Student: How does a binder grip a helical surface that is largely greasy but carries charged side chains too? The target is a microsomal glutathione S-transferase 2-like protein from scallops (Pectinidae).

Target sequence: MSTVINLENVALLGVVTLAGGYQLGSFAKRVGKRRYQVKLAYPAVTGNKDFELIYRAQQNCLEFYPVFMSAFWISGLFFHQVPTFLAGVGYLYAREKYFTGYTKSAEERLPGFRWSVRCLMALTAMGMFGLANILLKQYAGIDVCDQYLRQYIKF

Starting minibinder: SEKREIVAILSQLMNAPISFYADIVEWVAEDADDGDNDKAKKLAEEMRADVAAFRAVFVGMMELLEELVEEDEEEEERRRRRRRRR

The two are predicted to dock like this:
Amino acid sequence: MSTVINLENVALLGVVTLAGGYQLGSFAKRVGKRRYQVKLAYPAVTGNKDFELIYRAQQNCLEFYPVFMSAFWISGLFFHQVPTFLAGVGYLYAREKYFTGYTKSAEERLPGFRWSVRCLMALTAMGMFGLANILLKQYAGIDVCDQYLRQYIKF
Amino acid sequence: SEKREIVAILSQLMNAPISFYADIVEWVAEDADDGDNDKAKKLAEEMRADVAAFRAVFVGMMELLEELVEEDEEEEERRRRRRRRR
Repeated sequence: MSTVINLENVALLGVVTLAGGYQLGSFAKRVGKRRYQVKLAYPAVTGNKDFELIYRAQQNCLEFYPVFMSAFWISGLFFHQVPTFLAGVGYLYAREKYFTGYTKSAEERLPGFRWSVRCLMALTAMGMFGLANILLKQYAGIDVCDQYLRQYIKF
Repeated sequence: SEKREIVAILSQLMNAPISFYADIVEWVAEDADDGDNDKAKKLAEEMRADVAAFRAVFVGMMELLEELVEEDEEEEERRRRRRRRR
């Protein structure tokens, strides 16, 4: 039996994907502007404290982006696009807070970091549940969602 | 059985993200301790609670999956016993 992805069911995922990509682009622009302002020559990334802060902020966002995109799309495809969209928007908000906070001090990055990790954990939990359900349904004949609801629904 | 093998694979897949987030939280906690920063120490404790809640979700999920597989295997055994009696 063939399965077709309906574009209406992934449109919200596309919105967050575009926004996230351009958010990272915005971070890259802010790092480049700061390098110009402090006159730090390429390829140096140390030697100026203000640049080191904003550089580390960007690097962490880049390092976590594959984790975010993987969890985000797995959750959106295998669980549900609406809660995935909300957690994804939450992640982008948390990363903006993380980036701007880190440019002030290392301590001020922490609230945004915590929220970003919360969003990643929510996405991971939703995505793993959706994957477990479809794998058991397809290869073992067990519908976890259907059997779970039957345990709690009485007539 | 094939069903138990799939559950075992799912269990292994769930362990990696649990370990990943636990390690991240301990990095934050170690940094907070090194800096003797009370606000960062509180935040690290809150993040440990976040990871504990996350872990509890997967523990519950695995318990449910194991119960569903066990119930399915018991139903198959009852069907085999009825077939042999006929």

Tutor: This binder lays two helices along the target, setting nonpolar side chains against the greasy stretch and acidic ones against the arginines. All structures and binding effects here are computed, not measured. Each variant mutates the template, the best binder so far.

Student: What does Leu13Phe + Ala40Gln + Phe58Ala do?

Tutor: It is predicted to be tolerated. Gln40 reaches the target's Leu110, while Ala58 gives up the phenylalanine's contact with target Met128, which Phe13 only grazes. Gain and loss may cancel, and the template stays.

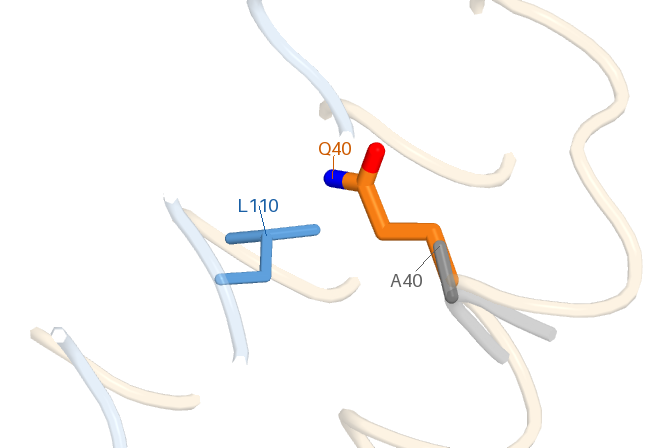
Ala40Gln beside target Leu110, with the old side chain gray, the new one orange and target residues blue. The close-ups each come from a single predicted structure, whose polar contacts are dashed; the text follows the consensus of the predictions, so the two can differ.

Student: And Glu2Arg + Tyr21Phe?

Tutor: Predicted binding hardly moves. Phe21, in the first helix, loses the hydrogen bond to target Thr124 but still rests on Val117, Leu120 and Met121, so the hydroxyl seems dispensable. Position 2 merely brushes target Tyr139 with either charge.

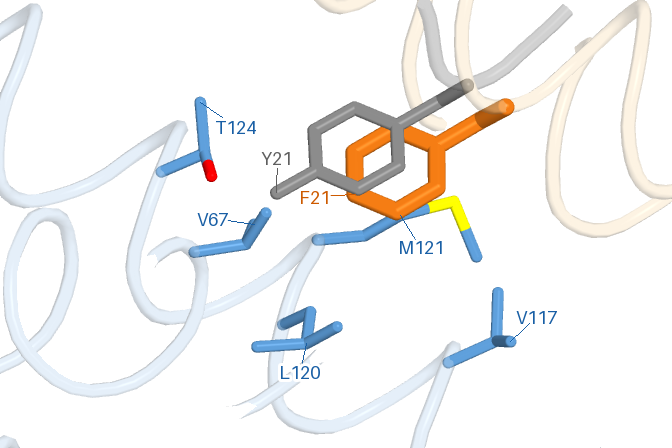
Tyr21Phe among target Val117, Leu120, Met121 and Thr124.

Student: What about Ala40Phe + Asp50Leu + Phe54Val?

Tutor: That is predicted to bind far worse, and no reliable bound structure emerges. In the template's second helix, Asp50 forms salt bridges with target Arg114 and Arg118, and Phe54 covers target Met121, Thr124 and Ala125. Losing the charge and the ring could explain it, but the added bulk at 40 cannot be excluded.

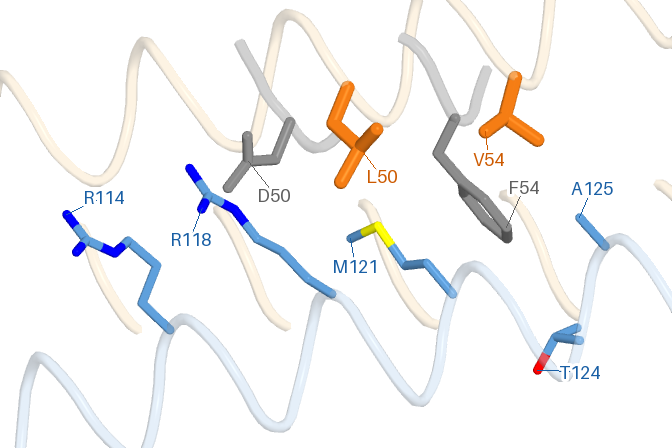
Asp50Leu + Phe54Val with target Arg114, Arg118, Met121, Thr124 and Ala125.

Student: How does Glu2Leu + Tyr21Phe + Val51Leu fare?

Tutor: It is predicted to bind about as well as the template. Leu2 and Leu51 turn glancing contacts into packing, on target Tyr139 and Met121 respectively, while Phe21 again lacks the hydrogen bond. The added packing brings no net benefit.

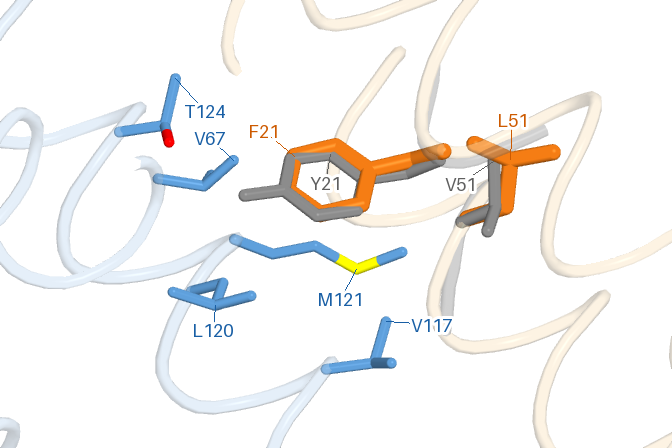
Tyr21Phe + Val51Leu near target Val117, Leu120, Met121 and Thr124.

Student: What happens with Leu13Phe + Ile24Asp?

Tutor: The pair is predicted to be tolerated. Ile24 lies against the target's Phe64 and Phe113; Asp24 keeps only Phe113, and Phe13 finds no lasting partner. The contacts don't explain why a charge beside aromatic rings costs so little.

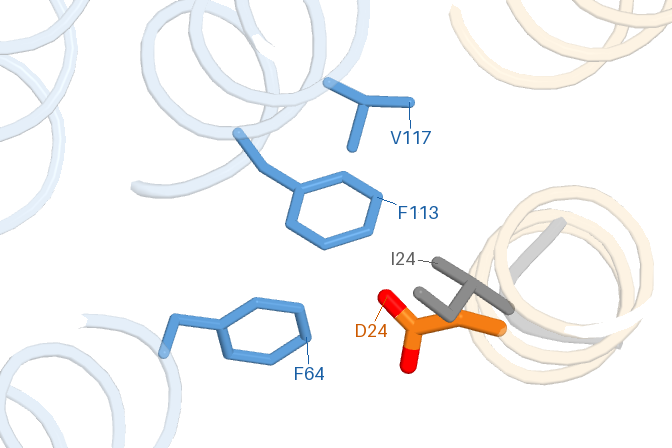
Ile24Asp with target Phe64, Phe113 and Val117.

Student: And Leu10Pro + Tyr21Gln + Ile24Met?

Tutor: This is predicted to be severely damaging. Gln21 keeps the hydrogen bond to target Thr124 but lets go of Val117 and Met121, and Met24 loses target Phe113. Pro10 still meets target Ala132 and adds Leu135, yet proline can distort a helix. The missing ring and a disturbed backbone are both plausible causes.

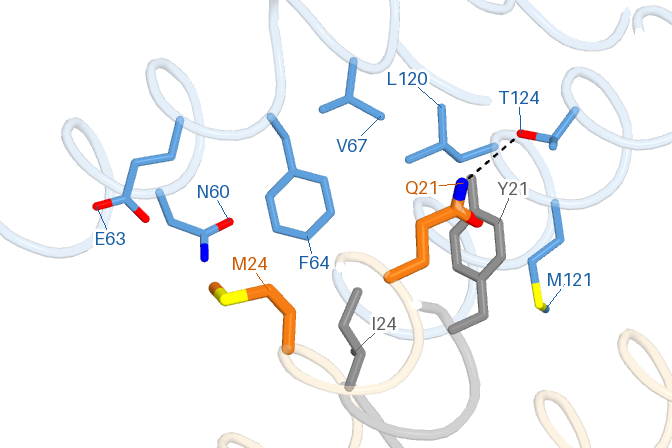
Tyr21Gln + Ile24Met near target Phe64, Val67, Leu120, Met121 and Thr124.

Student: What of Glu46Gln + Leu68Phe + Val69Ile?

Tutor: The prediction is essentially unchanged. Gln46 still leans on target Arg114 without the salt bridge, Phe68 loses the leucine's contacts with target Val144 and Gln147, and Ile69 has no steady partner. These contacts appear less critical.

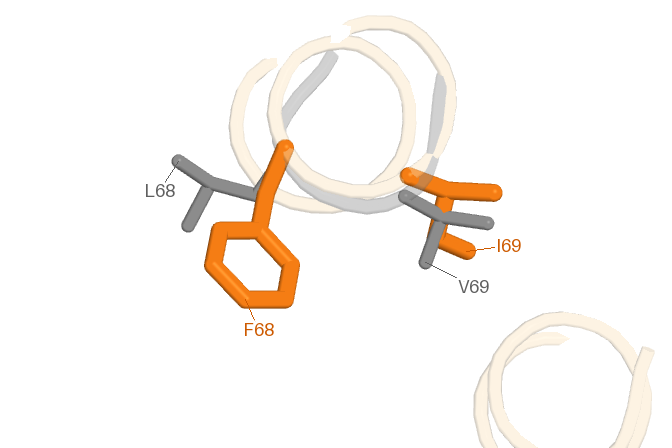
Leu68Phe + Val69Ile, with the old binder overlaid on the new pose and no target residue close enough to draw.

Student: What does Tyr21Phe + Phe58Met do?

Tutor: It is predicted to bind better, and becomes the template. Phe21 keeps the ring's nonpolar contacts, while Met58 holds target Met128 and adds Ala125. Nearby, the binder's Asp50 and Val51 settle against target Met121, and its Met61 against Met128. Flexible methionine may let the helix fit more closely. Earlier variants with Phe21 were neutral, which points toward Met58, though it is never tested alone.

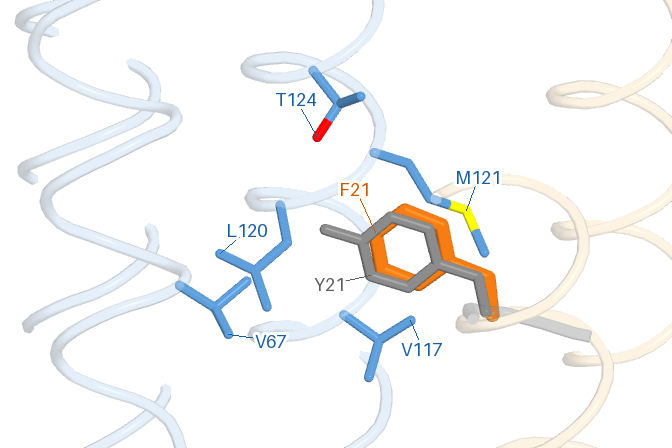
Tyr21Phe facing target Val117, Leu120, Met121 and Thr124.

Student: And Lys39Tyr + Asp72Trp + Arg78Glu?

Tutor: Together they are predicted to be neutral. Tyr39 lies against target Glu107, which the lysine only skimmed. Trp72 just brushes target Gly141, and position 78 stays clear of the interface.

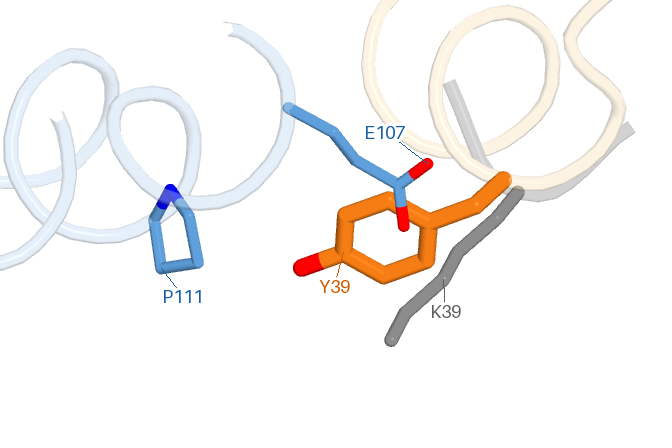
Lys39Tyr beside target Glu107 and Pro111.

Student: How about Lys3Pro + Met62Gln + Asp72Trp?

Tutor: This set is predicted to be advantageous and is carried forward as the template. Where Asp72 had no steady contact, Trp72 now covers target Ala140 and Ile142 and hydrogen-bonds to the Ala140 backbone, as suits a broad ring with an NH group. The binder's Leu68 also reaches Ile142. Pro3 keeps the lysine's contact with Ala140, at the start of a helix where proline fits easily, and Gln62 has no steady partner. Since Trp72 sat differently in the previous, neutral variant, any benefit from it probably depends on the accompanying mutations.

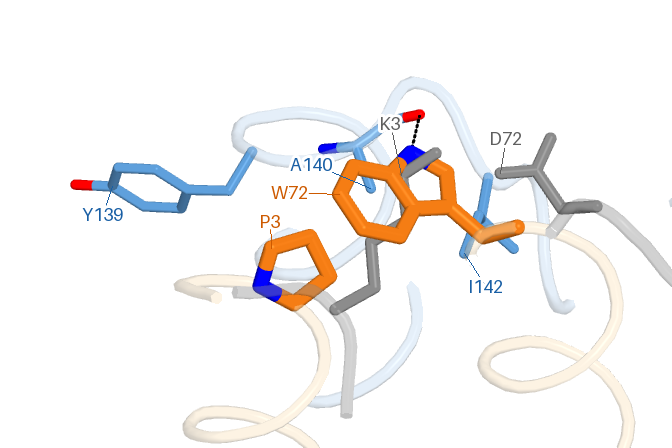
Lys3Pro + Asp72Trp around target Tyr139, Ala140 and Ile142.

Student: What follows from Glu2Leu + Asn37Ser + Met61Ile?

Tutor: Predicted binding stays level. Leu2 gains target Tyr139, and Ser37, in the binder's loop, preserves the hydrogen bond to target Glu107. Ile61 holds target Phe129 but loses Met128, perhaps because it is shorter.

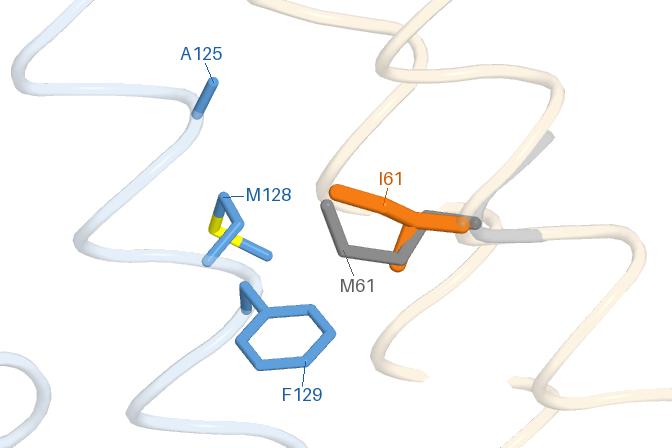
Met61Ile near target Ala125, Met128 and Phe129.

Student: And Pro17Arg + Lys39Ile + Leu64Phe?

Tutor: They are predicted to be tolerated. The binder's Phe64 spreads beyond target Tyr148 to Val144, Gln147 and Gln151, but its Met58 loses target Met128, possibly offsetting that. Arg17 keeps target Thr124, and Ile39 scarcely reaches target Glu107.

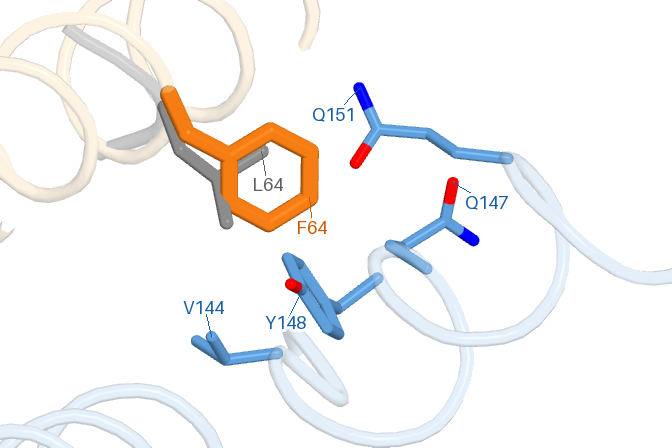
Leu64Phe against target Val144, Gln147, Tyr148 and Gln151.

Student: What about Ile24Lys + Met47Tyr + Met61Val?

Tutor: That variant is predicted to bind worse. Tyr47 hydrogen-bonds to the backbone of target Leu110 and Arg114 but loses Val117. Lys24 leaves target Phe113, and Val61 loses target Met128 and nearly leaves Phe129. The new polar bonds apparently cannot repay the thinner packing, though no single mutation can be blamed.

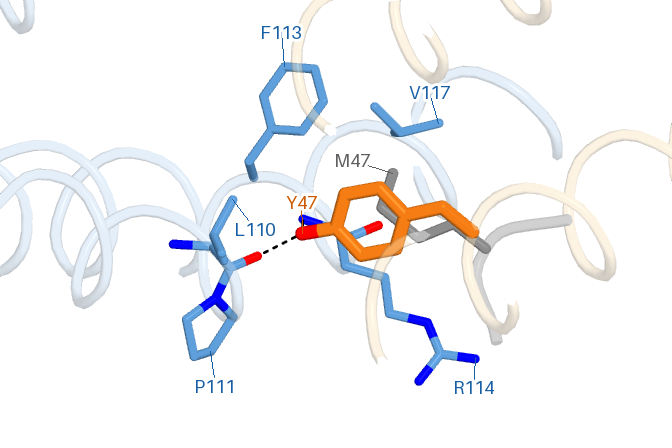
Met47Tyr among target Leu110, Pro111, Phe113, Arg114 and Val117.

Student: How does Leu43Ile + Leu64Val + Leu68Ala fare?

Tutor: No real change is predicted. Ile43 extends from target Leu110 to Pro111 and Arg114, and Val64 keeps target Tyr148 while adding Gln147. Ala68 retains Gln147 but drops target Ile142 and Val144, again suggesting that leucine is optional there.

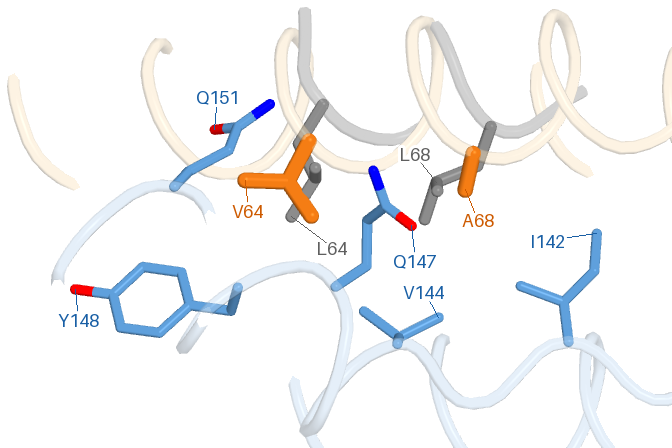
Leu64Val + Leu68Ala near target Ile142, Val144, Gln147 and Tyr148.

Student: And Lys39Tyr + Met61Ile?

Tutor: It is predicted to match the template. As before, Tyr39 gains target Glu107, and Ile61 gives up target Met128 while keeping Phe129. Isoleucine seems an adequate substitute at 61.

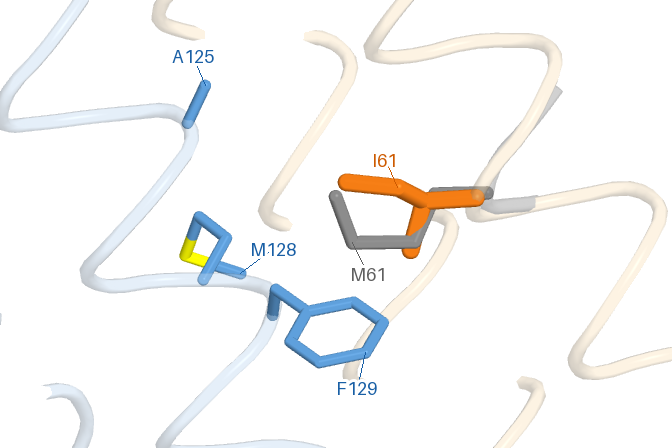
Met61Ile with target Ala125, Met128 and Phe129.

Student: What does Pro3Arg + Asp50Ser + Leu64Lys do?

Tutor: It is predicted to be damaging. Ser50 hydrogen-bonds to target Arg118 but forms no salt bridges, and Lys64 leaves target Tyr148. Arg3 adds a hydrogen bond to the backbone of target Ala140, while the binder's Ile6 and Val7 slip off target Leu136. Both variants lacking Asp50 fare worse in the predictions, suggesting its charge matters, although each carries other mutations.

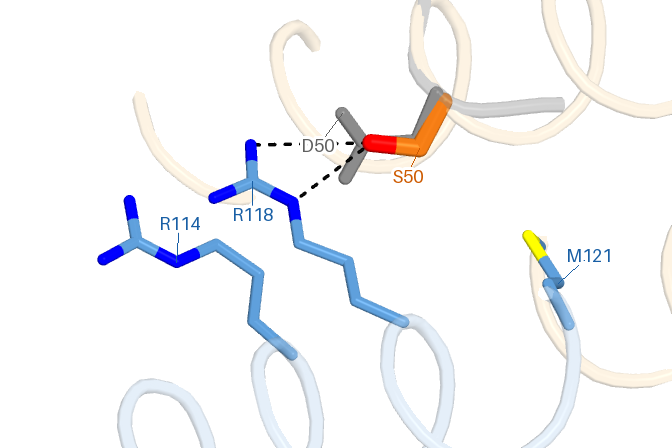
Asp50Ser beside target Arg114, Arg118 and Met121.

Student: Which design comes out best overall?

Tutor: The one carrying Lys3Pro + Tyr21Phe + Phe58Met + Met62Gln + Asp72Trp. It is predicted to bind better than the start, with a confidently modelled interface.

Final sequence: SEPREIVAILSQLMNAPISFFADIVEWVAEDADDGDNDKAKKLAEEMRADVAAFRAVMVGMQELLEELVEEWEEEEERRRRRRRRR

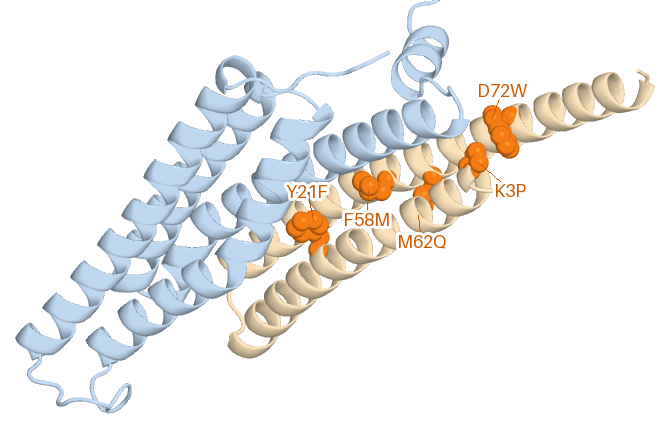
The final complex, with the target pale blue, the binder pale orange and side chains that differ from the start as orange spheres.

Student: So what does this target want from a binder?

Tutor: The predictions favor a nonpolar core with a well-placed negative charge. That means an aromatic ring at binder position 21 over target Val117, Leu120 and Met121, and aspartate at 50 facing target Arg114 and Arg118. The favored design also has Phe54 on target Met121 and Thr124, Met47 on target Phe113 and Val117, and flexible Met58 on target Ala125 and Met128. Methionine or isoleucine at 61 covers target Phe129, a nonpolar residue at 64 meets target Tyr148, and Trp72, in the company of Pro3 and Gln62, caps target Ala140 and Ile142.

Binder positions 2, 39 and 68 look forgiving. The predictions argue against removing the charge at 50, shrinking 54, putting proline at 10, or trading core packing for hydrogen bonds, though each warning comes from mutations made in combination.